# Tuning a nanobody against a Rhizobium TetR-type protein

The starting nanobody sits on a helical face of its target, an HTH tetR-type domain-containing protein from Rhizobium. CDR1 reaches target Leu76, Gln136, Met137 and Glu140, CDR2 covers target Ser67, Glu68, Leu72, Trp75 and Ser133, and CDR3 lies around target Met79. Every structure and binding outcome here is computed, not measured.

Target: MWLGKGRTRGFDRDVALEVAMQLFWRRGFVGTSVSDLCTAMGITSPSMYAAFGNKEALYQASLEHFSETRGLPIWLKVMEAKTARETVETLLNCTVNAYTDHNQPLGCMSTLAIVTQDESPKLAELVKAGRESTYQMLSEKFQAAVDSGEFRPDTDVASLARVYLTMLQGISIQARDGAPRDALLAMVTAMMAGWNAITQQGD

Starting nanobody: QVQLVESGGALVQPGGSLRLSCAASGFSVRTAFVRWYRQAPGKEREWVAGMFGPIGLTSYEDSVKGRFTISRDDARNTVYLQMNSLKPEDTAVYYCNVLYFGEYWGQGTQVTVSS

Co-folded model of the target and the binder:
């Protein structure tokens, strides 16, 4: 459209998206204005709308970009785990390492994304669904552990999935608040030392 | 156990459309990394499209971008590949693949694009 008419578009969409994502990651959906976004991205409001749509669409694209560039590497490593214990240990440790990296905003953008129905019904459902998918994956892995004999047949899989999801989400909150990486890694070690007691699998 | 069953392969004319289905069991497509691959006669199997279930992140091989769309139906636990503007070079056996604490393959479904 305005590309190829007179001057060429002077921005890289992926670079602009990374900038927008980091701003939303720090400030949230409501806390980030279109003016703030355009200033940070170094583009005009019409250019932002042409490339990304509205602020809602840009926030959704930012969450997708976050998941591709920050979330997916963690999940690929977690998916290599063979046992429920290894899955949880890998997930918790990878999460601590990824979200205490001071070269970017602290804590998981997806976990910390709180959007109310009044702010955006569409985004509220999107962020809720993202967190629910983590619950579902843990629940399915724990059920597979029952099926394989790693867990006892009477194991309360749903409750265990909630326990470890809660721990995972708490890591992001504490990382956002500046908890040191080593302190959070030590916490994961302490949690994993309690594996048998928490999961109620022998001693 | 993880199982994948593809369906929907057919003979179609160039420029036509076709929708492939991958019915999954043993996991939720919502929580897995589901992919489509294809293998043309005499060629190696190649990646076509993928979906990371938790957030619906999709990606496509360059030659199919804009023509193929991966989607899913969580209630039916099924992943789809909508193929539009089909070309003779799209002729292949199409395979559903999932990465979910291991890698699993479907049996494949034949797509033939020919006049």
């Amino acid at each position: 459209m305005w590309l190829g008419k007179g001057r060429t578009r002077g921005f890289d969409r992926d670079v602009a998206l990374e900038v927008a994502m980091q701003l939303f990651w720090r400030r949230g959906f409501v806390g980030t204005s279109v003016s703030d976004l355009c200033t940070a991205m170094g583009i005009t409001s019409p250019s932002m709308y042409a490339a990304f749509g509205n602020k809602e669409a840009l926030y959704q694209a930012s969450l997708e970009h976050f998941s591709e560039t920050r979330g997916l590497p963690i999940w690929l490593k977690v998916m290599e785990a063979k046992t429920a214990r290894e899955t949880v240990e890998t997930l918790l440790n990878c999460t601590v390492n990824a979200y205490t990296d001071h070269n970017q905003p602290l804590g998981c953008m997806s976990t910390l994304a709180i959007v109310t129905q009044d702010e955006s019904p569409k985004l509220a459902e999107l962020v809720k669904a993202g967190r629910e998918s983590t619950y579902q994956m843990l629940s399915e892995k724990f059920q597979a552990a029952v099926d394989s004999g790693e867990f006892r047949p009477d194991t309360d899989v749903a409750s265990l999935a909630r326990v470890y999801l809660t721990m995972l989400q708490g890591i992001s909150i504490q990382a956002r608040d500046g908890a040191p990486r080593d302190a959070l890694l030590a916490m994961v070690t302490a949690m994993m030392a309690g594996w048998n007691a928490i999961t109620q699998q022998g001693d | 156990q993880v199982q994948l069953v593809e369906s929907g392969g057919a003979l179609v004319q160039p420029g036509g459309s076709l929708r492939l289905s991958c019915a999954a069991s043993g996991f939720s497509v919502r929580t897995a990394f589901v992919r489509w691959y294809r293998q043309a006669p005499g060629k190696e199997r190649e990646w076509v499209a993928g979906m990371f279930g938790p957030i619906g992140l999709t990606s496509y091989e360059d030659s199919v971008k804009g023509r193929f769309t991966i989607s899913r139906d969580d209630a039916r636990n099924t992943v789809y590949l909508q193929m539009n503007s089909l070309k003779p070079e799209d002729t292949a056996v199409y395979y559903c693949n999932v990465l979910y604490f291991g890698e699993y393959w479907g049996q494949g479904t034949q797509v033939t694009v020919s006049s």

Numbering is sequential along each chain, not an antibody scheme. Each round changes the nanobody and compares it with the baseline, the best design so far.

## 1. p.Phe52Gly

Phe52 in CDR2 rests on target Leu72 and Trp75. By the prediction, p.Phe52Gly probably impairs binding, so the baseline stays. No reliable pose emerges; presumably glycine leaves that hydrophobic patch uncovered.

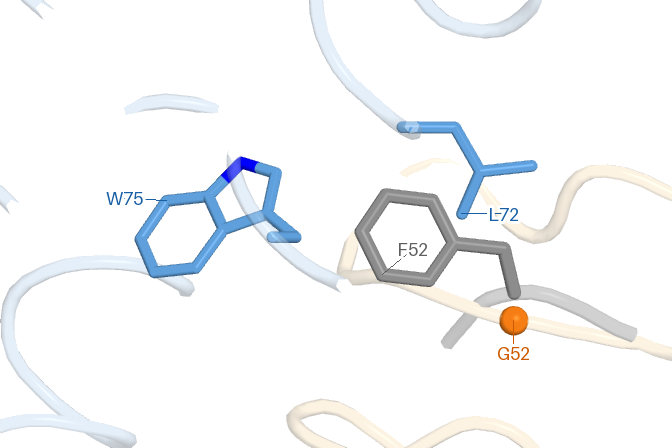
p.Phe52Gly laid onto the earlier pose beside target Leu72 and Trp75, with the old side chain gray, the new orange and target residues blue. Throughout, dashed lines are the polar contacts of just the one model drawn; the text follows the consensus of the predictions, so the two can differ.

## 2. p.Pro54Thr/p.Tyr100Lys

Pro54 touches target Ser133, while Tyr100 in CDR3 contacts target Met79 and hydrogen-bonds to Glu140. The computed outcome of p.Pro54Thr/p.Tyr100Lys is a less stable complex, and both are dropped. The pose is uncertain, and neither change can be blamed individually.

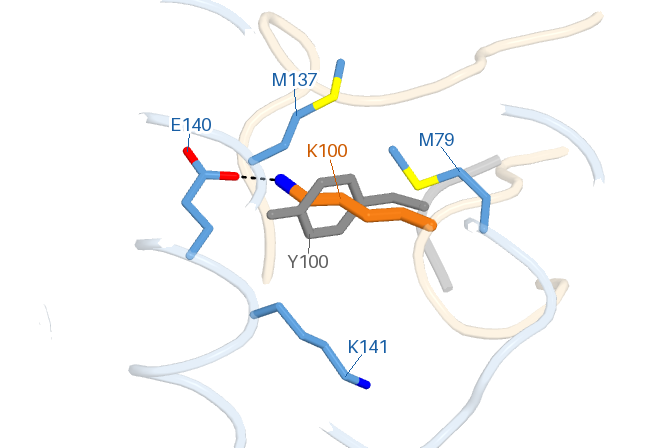
p.Tyr100Lys near target Met79 and Glu140.

## 3. p.Leu99Phe

Leu99 in CDR3 only grazes target Leu76 and Met79. The way I see it, p.Leu99Phe is a predicted loss for binding, and leucine stays. There is no dependable pose to inspect, but a rigid ring may be too bulky here.

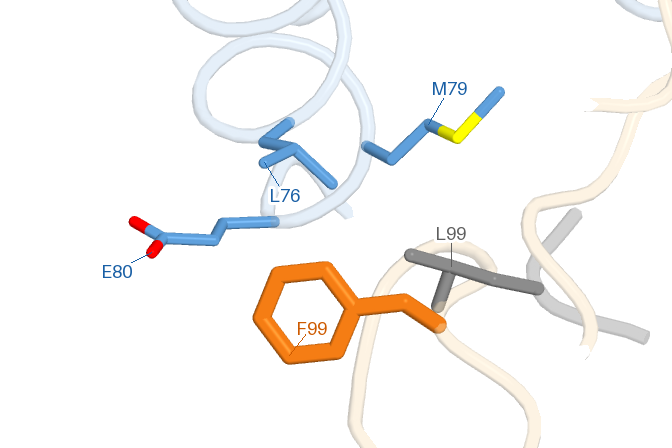
p.Leu99Phe beside target Leu76 and Met79.

## 4. p.Ile55Phe

Ile55 in CDR2 lies against target Ser67. p.Ile55Phe probably makes no real difference to predicted binding, so isoleucine remains. The ring keeps Ser67 and also reaches target Trp75, suggesting room for a larger hydrophobe but little reward.

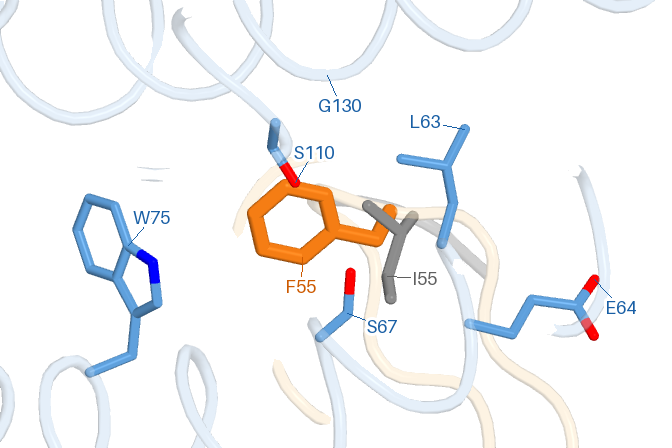
p.Ile55Phe beside target Ser67 and Trp75.

## 5. p.Phe52Pro/p.Phe101Tyr

Phe52 covers target Leu72 and Trp75; Phe101 in CDR3 nestles among target Val78, Met79, Thr87, Met137 and Lys141. In the model, p.Phe52Pro/p.Phe101Tyr destabilizes the complex and is discarded. No convincing pose remains, and with both aromatic contacts altered, either change could be responsible.

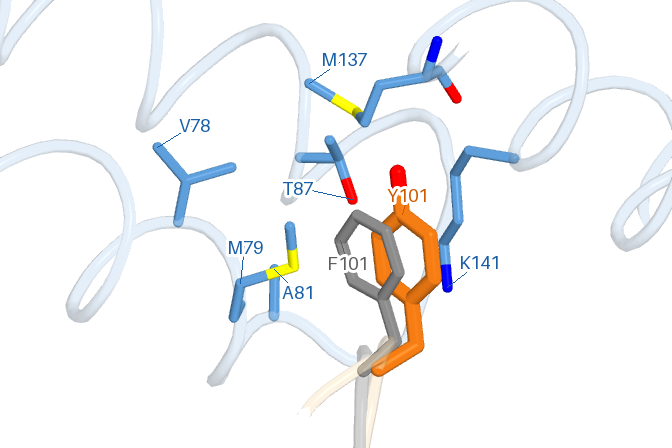
p.Phe101Tyr laid onto the earlier pose among target Val78, Met79, Thr87 and Met137.

## 6. p.Tyr100Met

Tyr100 spans target Met79 and Glu140. I read p.Tyr100Met as a predicted loss for binding, leaving the baseline as it is. The pose is unresolved. Methionine, like lysine earlier, lacks the ring and hydroxyl that plausibly position a hydrogen bond to Glu140.

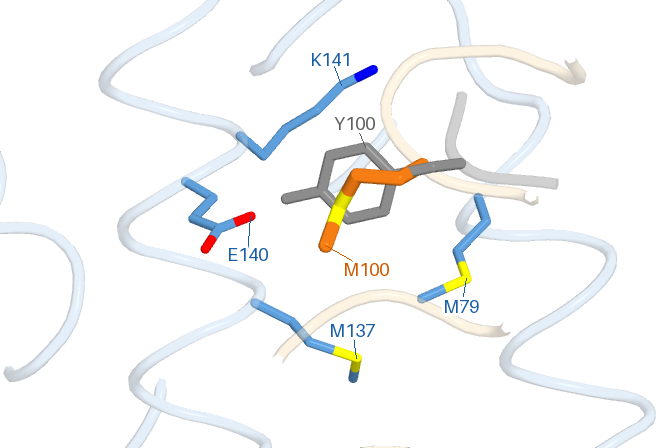
p.Tyr100Met near target Met79 and Glu140.

## 7. p.Pro54Ile/p.Gly56Leu

In CDR2, Pro54 touches target Ser133 and Gly56 has no consistent partner. p.Pro54Ile/p.Gly56Leu probably improves predicted binding greatly, and becomes the baseline.

The pose shifts: Ile54 meets target Trp75 and Met137, and Leu56 meets target Ala129 and Gly130. Binder Ile55 gains target Leu72 and a backbone hydrogen bond to Ser67, binder Arg30 hydrogen-bonds to target Gln136, and binder Tyr100 leaves target Met79. Added hydrophobic burial is the likely reason, though the credit belongs to the pair.

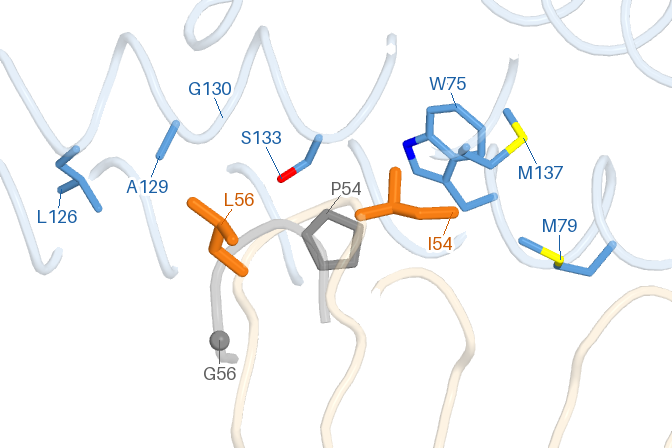
p.Pro54Ile/p.Gly56Leu against target Trp75, Ala129, Gly130 and Met137.

## 8. p.Leu56Ala/p.Phe101Val

Leu56 lies on target Ala129 and Gly130; Phe101 fills its pocket and shares a backbone hydrogen bond with target Met79. The computed outcome of p.Leu56Ala/p.Phe101Val is a much less stable complex, so neither is kept. No trustworthy pose forms. Both changes shrink hydrophobic side chains, probably leaving gaps.

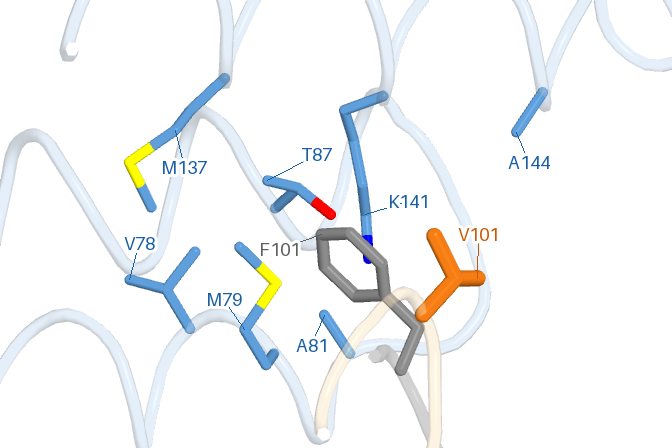
p.Phe101Val among target Val78, Met79, Thr87 and Met137.

## 9. p.Arg30Trp

Arg30 in CDR1 leans on and hydrogen-bonds to target Gln136, and forms a salt bridge with Glu140. To my eye, p.Arg30Trp is a predicted gain for binding, and it joins the baseline. The indole lies across target Glu132, Ser133 and Gln136, while binder Leu56 loses target Ala129. A flat ring on this helix apparently outweighs the salt bridge.

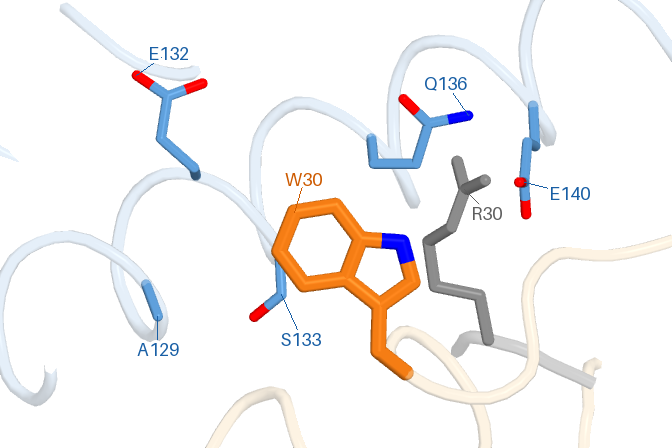
p.Arg30Trp beside target Glu132, Ser133, Gln136 and Glu140.

## 10. p.Trp30His

Trp30 covers target Glu132, Ser133 and Gln136. p.Trp30His probably leaves predicted binding about the same, so tryptophan stays. Histidine retains only Ser133, which suggests that a ring at that spot matters more than the indole's full breadth.

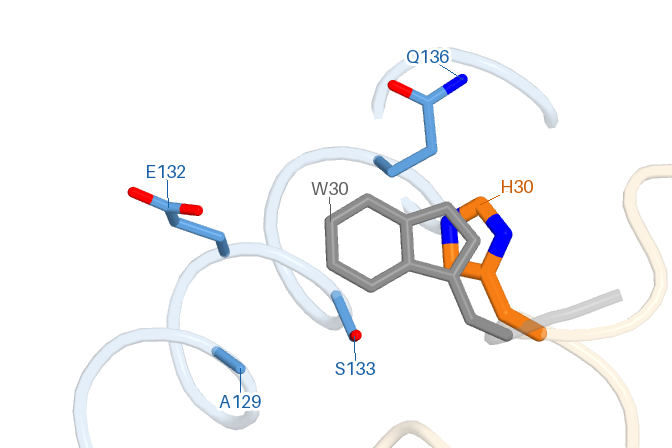
p.Trp30His beside target Glu132, Ser133 and Gln136.

## 11. p.Ser28Ala

Ser28 in CDR1 hydrogen-bonds to target Glu140 through both backbone and side chain. In the model, p.Ser28Ala strongly destabilizes the complex and is dropped. Alanine merely brushes Glu140; binder Tyr100 also loses its bond there, and binder Thr31 leaves target Gln136. The hydroxyl seems to organize a whole network around the carboxylate.

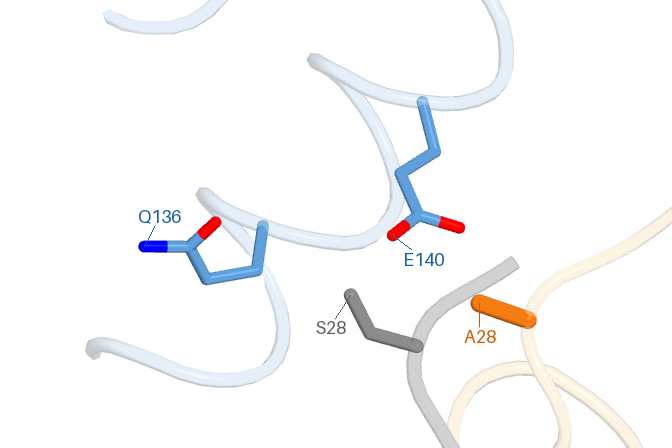
p.Ser28Ala near target Gln136 and Glu140.

## 12. p.Phe33Tyr

Phe33 in CDR1 sits against target Leu72 and Leu76. As I see it, p.Phe33Tyr is a predicted gain for binding, and it is carried forward. Tyrosine touches the same leucines, so the contacts don't explain the improvement.

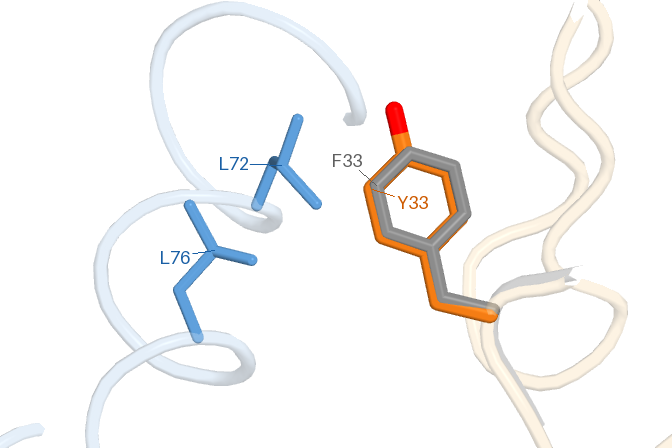
p.Phe33Tyr against target Leu72 and Leu76.

## 13. p.Leu57Asn

Leu57 in CDR2 contacts target Glu68 and Leu72. p.Leu57Asn probably impairs predicted binding, and leucine stays. Asparagine loses Leu72 and hardly reaches Glu68; a polar amide is presumably a poor partner for their nonpolar carbons.

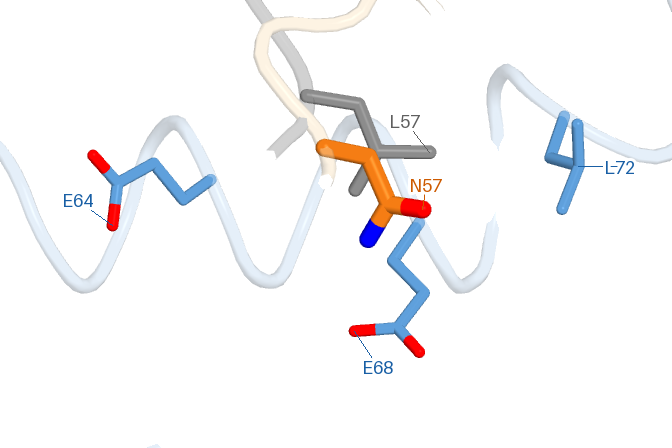
p.Leu57Asn near target Glu68 and Leu72.

## 14. p.Gly53Val

Gly53 in CDR2 makes only glancing contact with target Gly130 and Ser133. The computed outcome of p.Gly53Val is a more stable complex, and the baseline takes it. Valine settles on target Ala129 and Ser133. Binder Ile54 gains a backbone hydrogen bond to target Ser133, binder Leu56 trades target Gly130 for Val127, and binder Leu57 reaches target Ser67. Filling the gap probably seats the whole loop better.

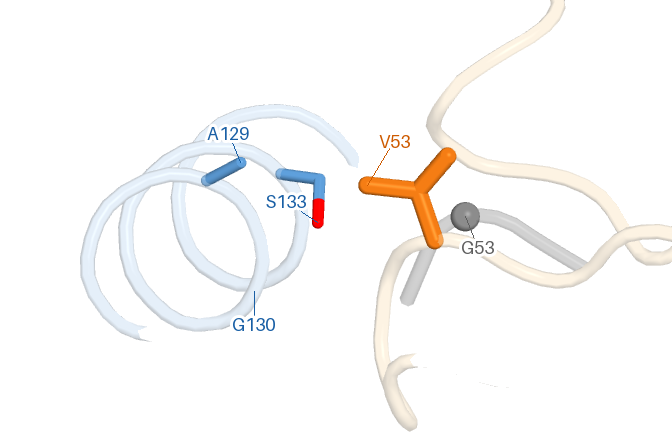
p.Gly53Val beside target Ala129, Gly130 and Ser133.

## 15. p.Thr31Trp

Thr31 in CDR1 touches target Gln136 and Met137 and hydrogen-bonds to Glu140. I take p.Thr31Trp as a large predicted loss for binding, so threonine remains. Tryptophan contacts target Ser133, Gln136 and Glu140, still hydrogen-bonding to the last. However, binder Ser28 loses both bonds to Glu140 and binder Trp30 leaves target Glu132, so the bulk likely displaces its neighbors.

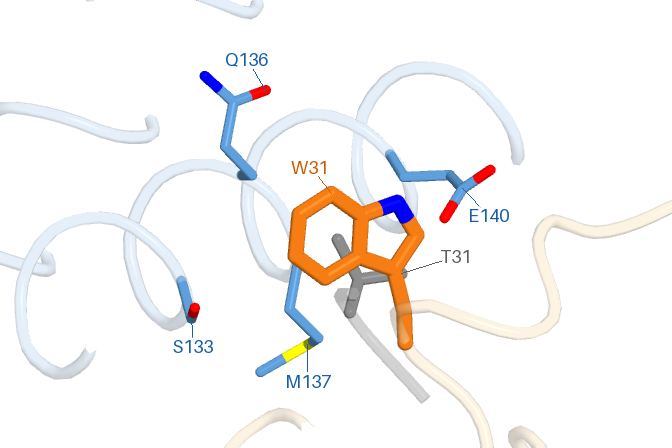
p.Thr31Trp among target Ser133, Gln136, Met137 and Glu140.

## 16. p.Phe101Tyr

Phe101 occupies the pocket of target Val78, Met79, Thr87, Met137 and Lys141. On its own, p.Phe101Tyr probably impairs predicted binding severely, and is discarded. Tyrosine keeps all but Val78, yet binder Val53 loses target Ala129 and Ser133, and binder Ile54 loses its bond to Ser133. The hydroxyl may fit this largely nonpolar pocket badly enough to unseat CDR2.

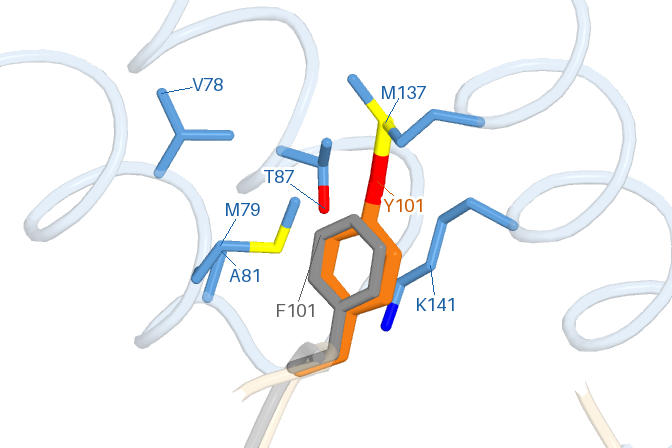
p.Phe101Tyr among target Val78, Met79, Thr87, Met137 and Lys141.

## 17. p.Phe101Ile

Phe101 has the same pocket partners, plus its backbone bond to target Met79. In the model, p.Phe101Ile greatly destabilizes the complex, so phenylalanine stays. Isoleucine retains only target Lys141. Binder Thr31 gains packing against target Glu140, but binder Gly102 loses its backbone bond to target Met79, and binder Val53 and Leu56 lose target Ala129 and Val127, respectively. Hydrophobicity without the ring's shape seems insufficient.

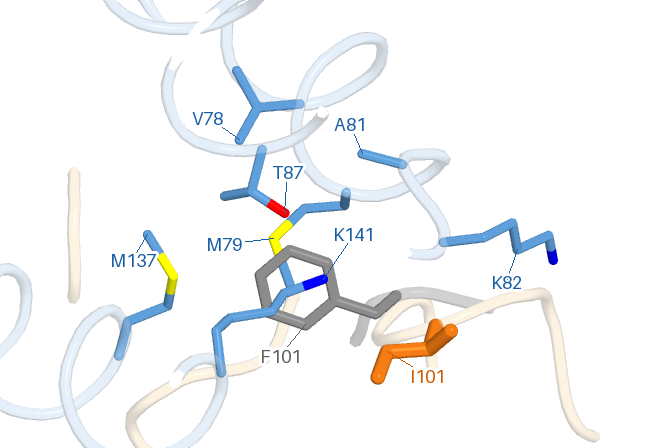
p.Phe101Ile among target Val78, Met79, Met137 and Lys141.

## What this target wants

The best design, from round 14, carries p.Arg30Trp/p.Phe33Tyr/p.Gly53Val/p.Pro54Ile/p.Gly56Leu. It is predicted to bind far better than the start, with a confidently modelled interface.

Final nanobody: QVQLVESGGALVQPGGSLRLSCAASGFSVWTAYVRWYRQAPGKEREWVAGMFVIILLTSYEDSVKGRFTISRDDARNTVYLQMNSLKPEDTAVYYCNVLYFGEYWGQGTQVTVSS

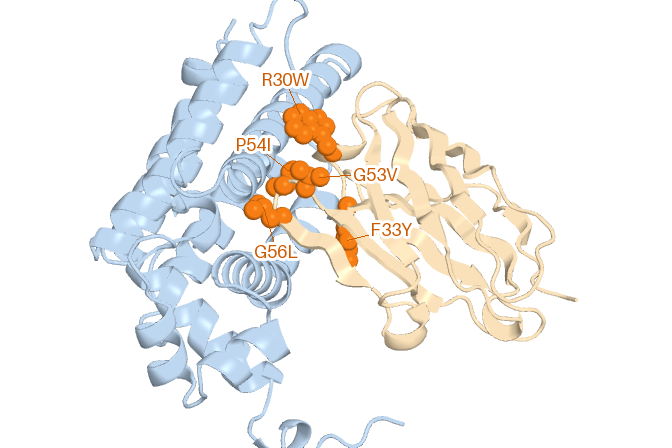
The final complex, with the target pale blue, the binder pale orange and side chains that differ from the start as orange spheres.

The predictions favor a hydrophobic CDR2 spread between the target's helices: binder Phe52 on target Leu72 and Trp75, binder Val53, Ile54 and Leu56 along the helix from target Leu126 to Met137, isoleucine or phenylalanine at binder position 55, and binder Leu57 against target Leu72. They also favor a ring at binder position 30 and tyrosine at 33.

Two anchors complete the modelled interface. Target Glu140 takes hydrogen bonds from binder Ser28, Thr31 and Tyr100, and the pocket beside target Met79 takes binder Phe101. The predictions argue against removing the hydroxyl at binder position 28, adding large rings at 31 or 99, stripping the ring from 52 or 100, making 57 polar, or replacing Phe101 with a more polar or branched side chain.